The target is a peptidase M41 domain-containing protein from an unclassified Frankia.

Target sequence: MSIRRLLTSRGPSLERQQTIAIHEAGHAVAARMLGATDIAVNVGRRAGGFSFTFDGSAYDEAVILLAGHEAEVALTGADSGGASYDLKQARKVLRYQLVPLASAGTTAAELVRGARLDIEAEAARLLDGALIGRRAA

Starting minibinder: LLEAFQRAFEAFEEVVESAPPGTDPEVFVDAADEIIAEVREEDGLPPTENINLFFIPPDEDDEEEQ

Every structure and every effect on binding described here is a computational prediction, not a measurement.

The first design makes two replacements in the binder, Thr48Asn and Glu49Tyr. Thr48 shares a backbone hydrogen bond with target Phe54 and lies against Asp55, while Glu49 only grazes target Phe52 and Thr53. The pair is predicted to boost binding and becomes the baseline. Asn48 keeps the backbone bond and hydrogen-bonds to Asp55, and Tyr49 settles against target Ser51 and Phe52, hydrogen-bonding to the serine. Either could be reinforcing the pairing between binder and target strands.

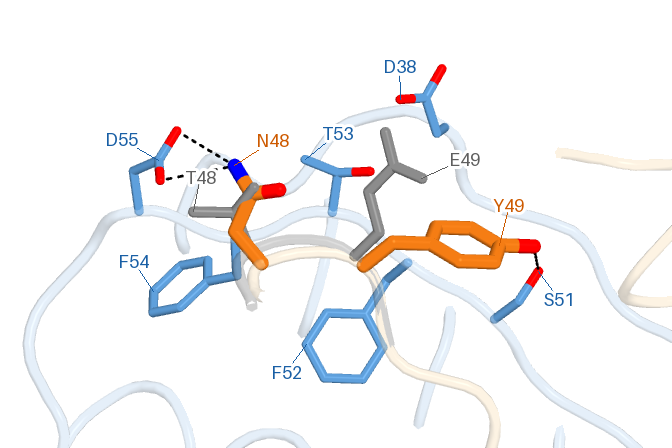
Thr48Asn and Glu49Tyr beside target Ser51 through Asp55, with old side chains in gray, new ones in orange and target residues in blue. Throughout, dashed lines are the polar contacts of just the one model drawn; the text counts only contacts that most of the models share.

Next come Pro25Lys, in the binder's second helix, and Pro58Lys, in the loop after its strand. Pro25 has no steady partner, and Pro58 just brushes target Arg46. This design scores above the baseline, so both lysines stay. Lys25 reaches target Gly81, and Lys58 rests against Arg46. The gain may come from these contacts or from freeing the backbone of proline's constraints.

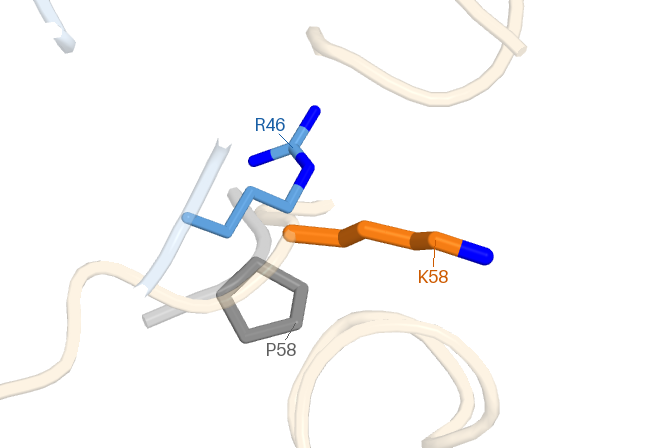
Pro58Lys next to target Arg46.

Phe5His, Glu17Ser and Asn50His follow. In the binder's first helix, Phe5 covers target residues Ala40 to Asn42 and Gly49 to Ser51, and Glu17 forms a salt bridge with target Arg45. Asn50 pairs with the backbone of target Phe52. The result is a better predicted binder, and all three carry forward. His5 covers much the same patch while hydrogen-bonding to Asn42, Ser51 and the Phe50 backbone, so a polar ring plausibly suits this surface. His50 preserves the strand pairing. Ser17 gives up the salt bridge, but binder Glu13 gains contacts with target Arg45 and Arg46.

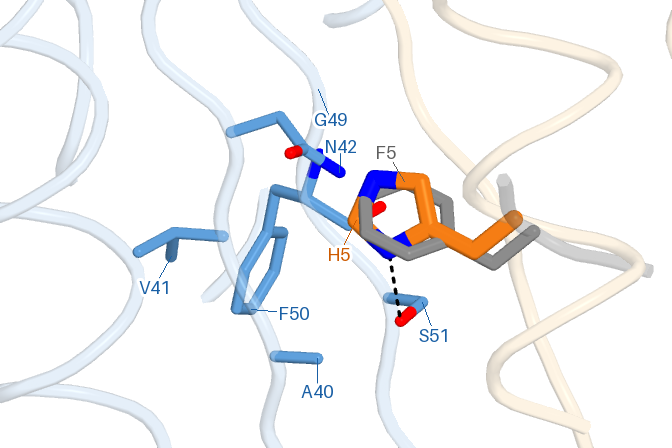
Phe5His among target Ala40 to Asn42 and Gly49 to Ser51.

Phe9Leu and Phe54Leu remove two aromatic rings from the binder. Phe9 lies over target Asn42, Gly44, Ala47 and Gly48, and Phe54 occupies a pocket lined by target Ile20, His23, Gly48, Glu72, Gly82 and Ala83. Together the replacements are predicted to diminish binding, and the baseline stands. Leu9 trades Gly44 for Gly49, while Leu54 no longer reaches Glu72 or Ala83. A looser fit at either site could be responsible.

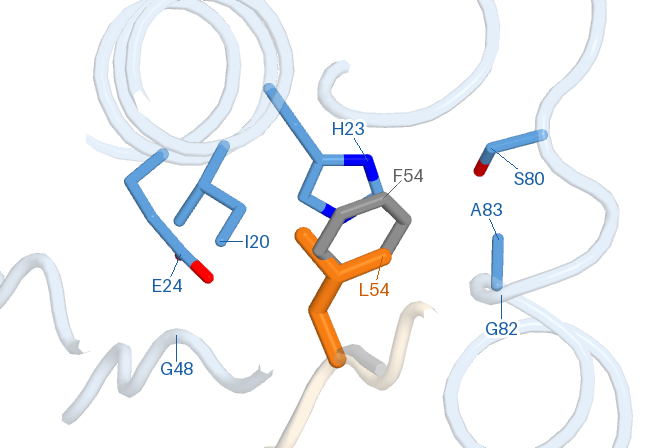
Phe54Leu with target Ile20, His23, Gly48, Gly82 and Ala83.

Another design combines Phe9Tyr, on that same glycine-rich patch, with Val29Tyr, where the valine touches target Ser84 and Tyr85. It scores below the baseline and is set aside. Tyr9 hydrogen-bonds to the backbone of target Gly44, and Tyr29 to Ser84. However, binder Glu13 loses its bonds to the backbone of target Arg45 and Arg46, which may outweigh what the hydroxyl groups add.

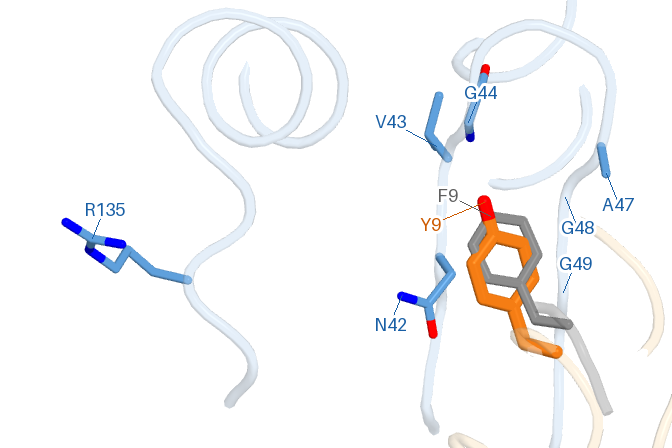
Phe9Tyr near target Asn42, Gly44, Ala47 and Gly48.

Asn52Ser and Glu65Arg alter the binder's strand and tail. Asn52 pairs with the backbone of target Phe50 and hydrogen-bonds to Asp86, whereas Glu65 hardly meets target Arg16. The change is predicted to be harmless, but brings no gain and is not kept. Ser52 makes the same bonds as the asparagine, suggesting that either small polar residue serves. Arg65 touches target Pro12.

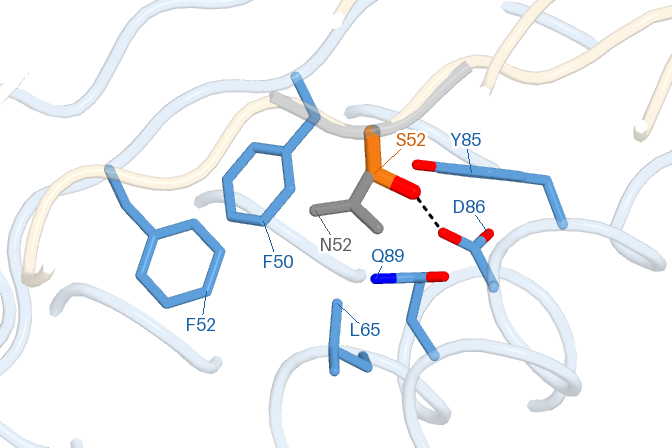
Asn52Ser with target Phe50, Asp86 and their neighbors.

Glu13Asp and Asp33Phe change one residue in each binder helix. Glu13 hydrogen-bonds to the target backbone from Arg45 to Ala47. Asp33 hydrogen-bonds to target Tyr85 and forms a salt bridge with Lys88. The design scores about level with the baseline, which stays in place. Asp13 holds the same backbone bonds despite its shorter reach. Phe33 leans on target Tyr85 and Gln89, while binder Glu26 takes up a salt bridge with Lys88, perhaps compensating for the lost one.

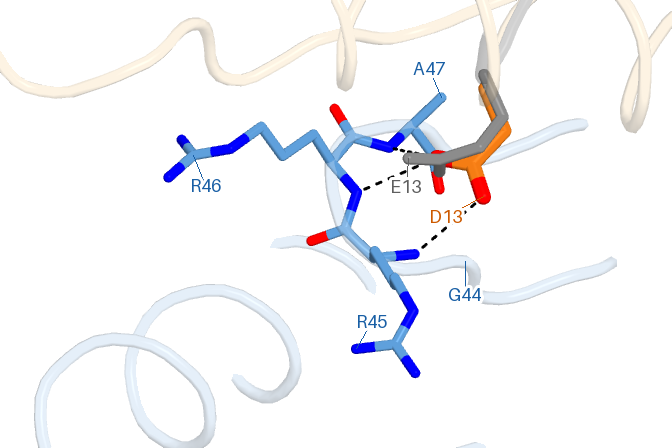
Glu13Asp beside target Gly44 through Ala47.

Glu13Gln takes the charge off that same backbone-binding side chain, and Val16Ala trims a binder residue that touches target Arg46. This version is expected to be a weaker binder and is dropped. Ala16 still meets Arg46, but Gln13 bonds only to the backbone of Arg45. A carboxylate probably accepts hydrogen bonds from this target loop more effectively than an amide, though the smaller alanine may also contribute.

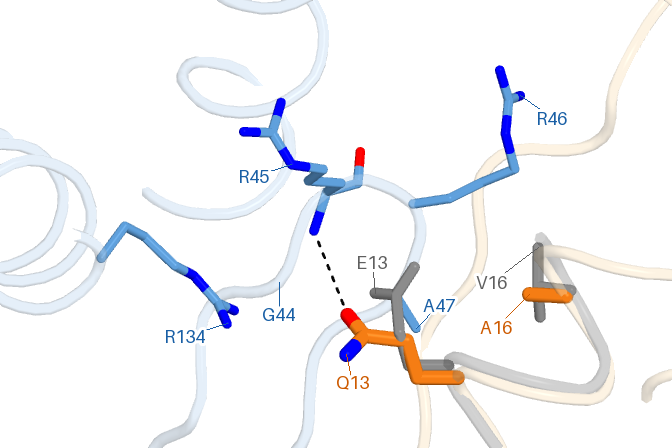
Glu13Gln and Val16Ala with target Gly44, Arg45, Arg46 and Ala47.

In the next design, Phe55Leu accompanies Lys58His. Binder Phe55 lies against target Gly82 and shares a backbone hydrogen bond with it, while Lys58 contacts target Arg46. The outcome is a far poorer predicted binder, and neither replacement survives. Leu55 only skims the target, without the Gly82 bond, and His58 has little contact with Arg46. Loosening two nearby attachments may explain the size of the drop.

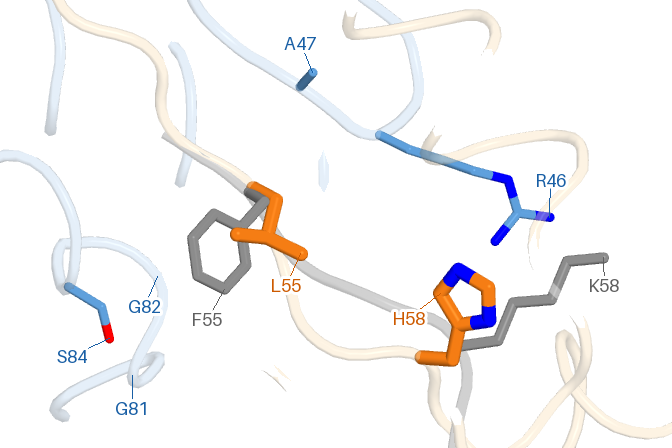
Phe55Leu and Lys58His near target Arg46, Ala47 and Gly82.

Lys25Ser, Asp33Phe, Phe54His and Lys58Tyr arrive together. On the target, Lys25 touches Gly81, Asp33 holds Tyr85 and Lys88, Lys58 meets Arg46, and the binder's Phe54 fills the pocket by Ile20 and His23. The set is predicted to be harmful and is discarded. His54 hydrogen-bonds to target Glu24, His27 and Asp86 but leaves Ile20, and Ser25 has no steady partner. Phe33 and Tyr58 remain against the target. Burying a polar ring may cost more than its new bonds repay, although four simultaneous changes leave the cause open.

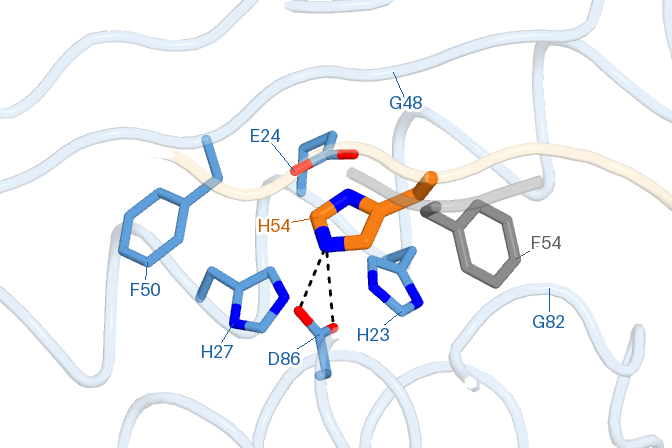
Phe54His among target His23, Glu24, His27 and Asp86.

The following design carries Gln6Asn, Leu53Met, Phe54Met and Glu63Ser. Binder Gln6 hydrogen-bonds to target Asn42, Leu53 lightly touches target Gly48, Gly49, Gly82 and Tyr85, Phe54 sits in its pocket, and Glu63 has no lasting contact. The combination is expected to be a stronger binder and becomes the baseline. Met54 retains target Ile20, His23, Gly48 and Gly82, while the other new residues touch little or nothing. A flexible hydrophobic chain may fit the pocket comfortably, but Leu54 has the same partners, so contacts alone do not explain the gain.

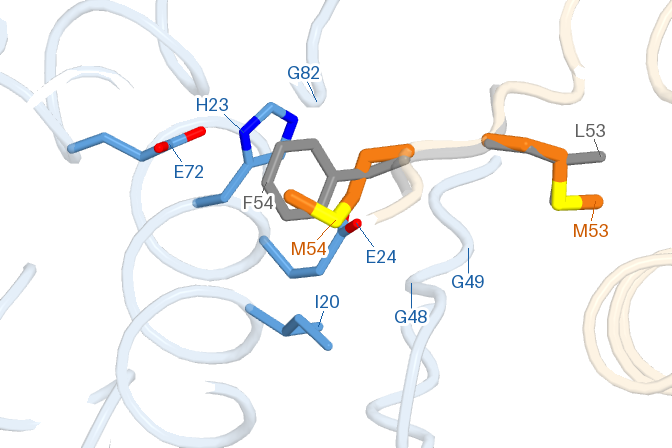
Phe54Met and Leu53Met with target Ile20, His23, Gly48, Gly49 and Gly82.

Met54Asn and Lys58Glu then replace the binder's pocket methionine and the lysine beside target Arg46. The design scores far below the baseline and is not adopted. Asn54 keeps its backbone bond to target Gly48 and its contact with His23, but loses Ile20 and Gly82. Glu58 forms salt bridges with target Arg16 and Arg46, yet binder Glu13 loses bonds to the Arg45 and Arg46 backbone. An underfilled pocket and a looser hold on that loop seem to outweigh the charge pairing.

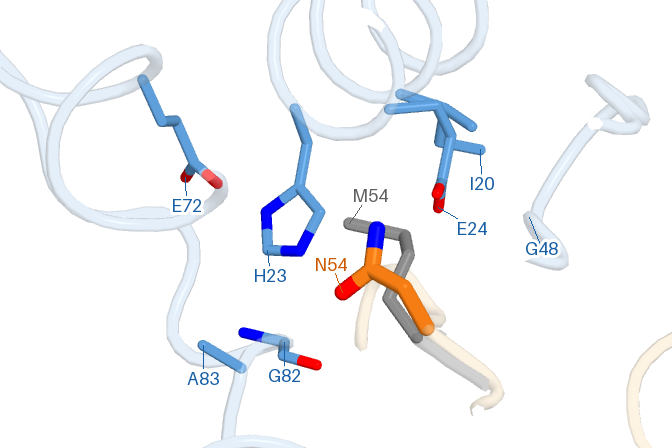
Met54Asn surrounded by target Ile20, His23, Gly48 and Gly82.

His5Lys, Asn48Gln, Tyr49His and Lys58Asp span much of the binder. His5 covers the target strands around Val41 and Phe50, Asn48 bonds to target Phe54 and Asp55, Tyr49 lies along target Ser51 to Thr53, and Lys58 touches target Arg46. These replacements are predicted to diminish binding sharply, so none is kept. Lys5 loses Val41, Gly49 and Phe50, perhaps for lack of a flat ring. Gln48 loses the Asp55 hydrogen bond, though His49 bonds to Phe52 and Thr53. Like Glu58, Asp58 bridges to target Arg16 and Arg46 while binder Glu13 sheds bonds, hinting that an acid here disturbs the hold on the loop.

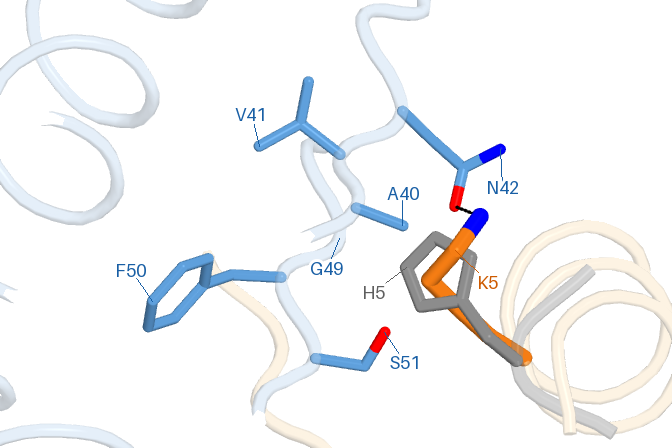
His5Lys against target Ala40 to Asn42 and Gly49 to Ser51.

Asn48His and Met54Thr revisit the binder's contact with target Asp55 and the pocket by target Ile20. The pair makes a poorer predicted binder, leaving the baseline unchanged. His48 touches Asp55 without hydrogen-bonding to it. Thr54 bonds to target His23 and Glu24 but falls short of Ile20, again suggesting that polar bonds do not substitute for hydrophobic reach.

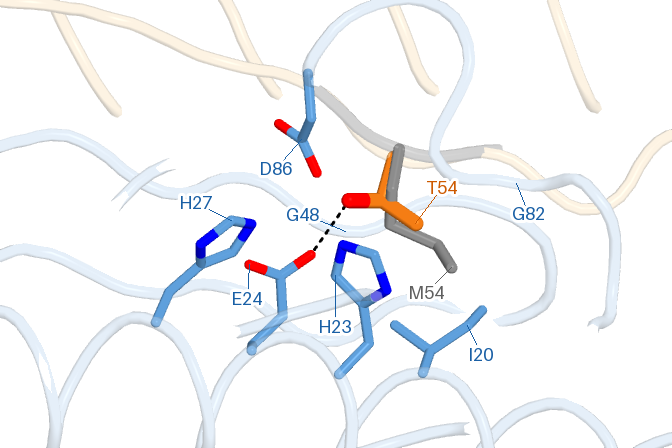
Met54Thr with target Ile20, His23, Glu24, Gly48 and Gly82.

Leu1Phe, His5Tyr, Glu13Gln and Glu65Asp come next. Binder Leu1 touches target Asp38, His5 bonds to target Asn42 and Ser51, Glu13 grips the target backbone around Arg46, and Glu65 has no regular partner. The design scores below the baseline and is left behind. Tyr5 remains well connected, with hydrogen bonds to target Asn42, Gly49 and Phe50, but Phe1 makes only glancing contact and Asp65 none that lasts. Gln13 once more bonds only to target Arg45, making the missing carboxylate a likely contributor.

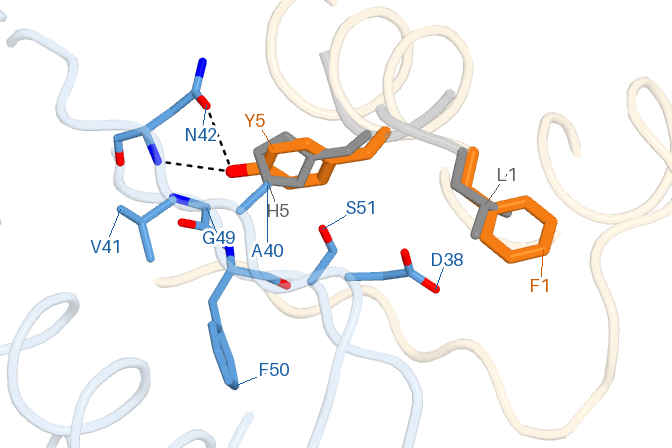
His5Tyr and Leu1Phe near target Asp38, Asn42 and Gly49 to Ser51.

Another combination is Val29Asp, Met54Val, Lys58Ile and Glu65Pro. Binder Val29 rests against target Ser84, Tyr85 and Lys88, Met54 reaches target Ile20, Lys58 meets target Arg46, and Glu65 is unengaged. It is expected to be a much weaker binder and is rejected. Asp29 hydrogen-bonds to Ser84 and the Tyr85 backbone, Ile58 stays by Arg46, and Pro65 remains free. Val54 loses Ile20, and binder Glu13 loses bonds to the target backbone, both plausible causes.

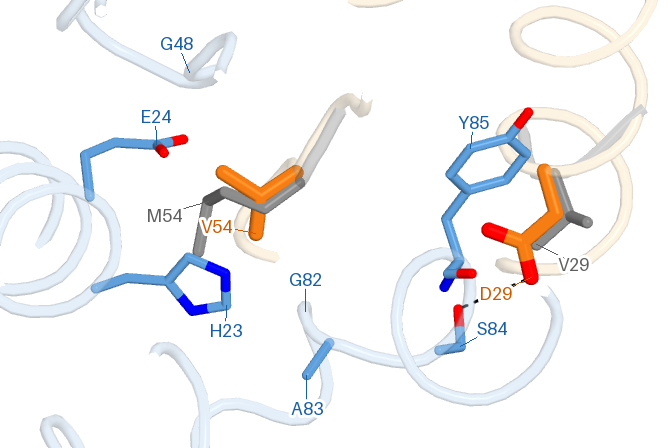
Met54Val and Val29Asp with target His23, Gly48, Gly82, Ser84 and Tyr85.

The best design overall carries Phe5His, Gln6Asn, Glu17Ser, Pro25Lys, Thr48Asn, Glu49Tyr, Asn50His, Leu53Met, Phe54Met, Pro58Lys and Glu63Ser. It is a far better predicted binder than the starting design, and its interface is modelled with confidence.

Final sequence: LLEAHNRAFEAFEEVVSSAPPGTDKEVFVDAADEIIAEVREEDGLPPNYHINMMFIPKDEDDSEEQ

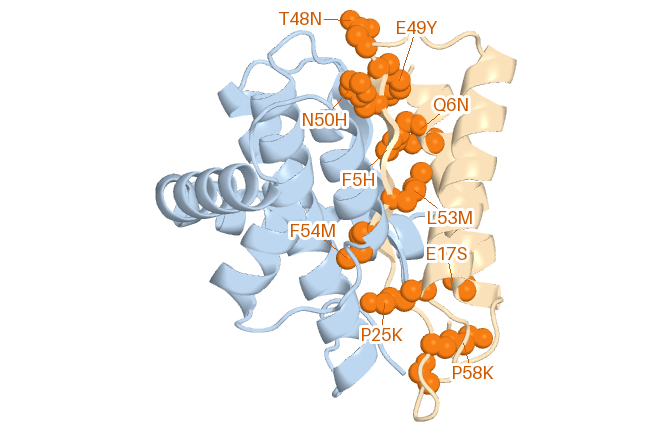
The whole final complex, with the target in pale blue, the binder in pale orange and side chains that differ from the start as orange spheres.

The predictions favor a binder whose residues 48, 50, 52, 54 and 56 pair backbone to backbone with target Phe54, Phe52, Phe50, Gly48 and Arg46. Side-chain preferences are inferences, since no replacement is tested alone. Binder position 54 does best with methionine or phenylalanine, hydrophobic residues that reach target Ile20. Designs with polar residues or valine there score lower, as does the one with leucine, despite its reach. Along the same stretch, the favored binder residues are Asn48 for hydrogen bonding, aromatic Tyr49 and Phe55, a small polar residue at 52, and Lys58.

On the binder's helices, the predictions favor histidine at 5, phenylalanine at 9, a carboxylate at 13 to hold the target backbone from Arg45 to Ala47, and valine at 29 against target Tyr85. They argue against lysine at 5, glutamine at 13 and acids at 58, and more broadly against gaining hydrogen bonds or salt bridges at the expense of a filled pocket or the grip on the target's Arg46 loop.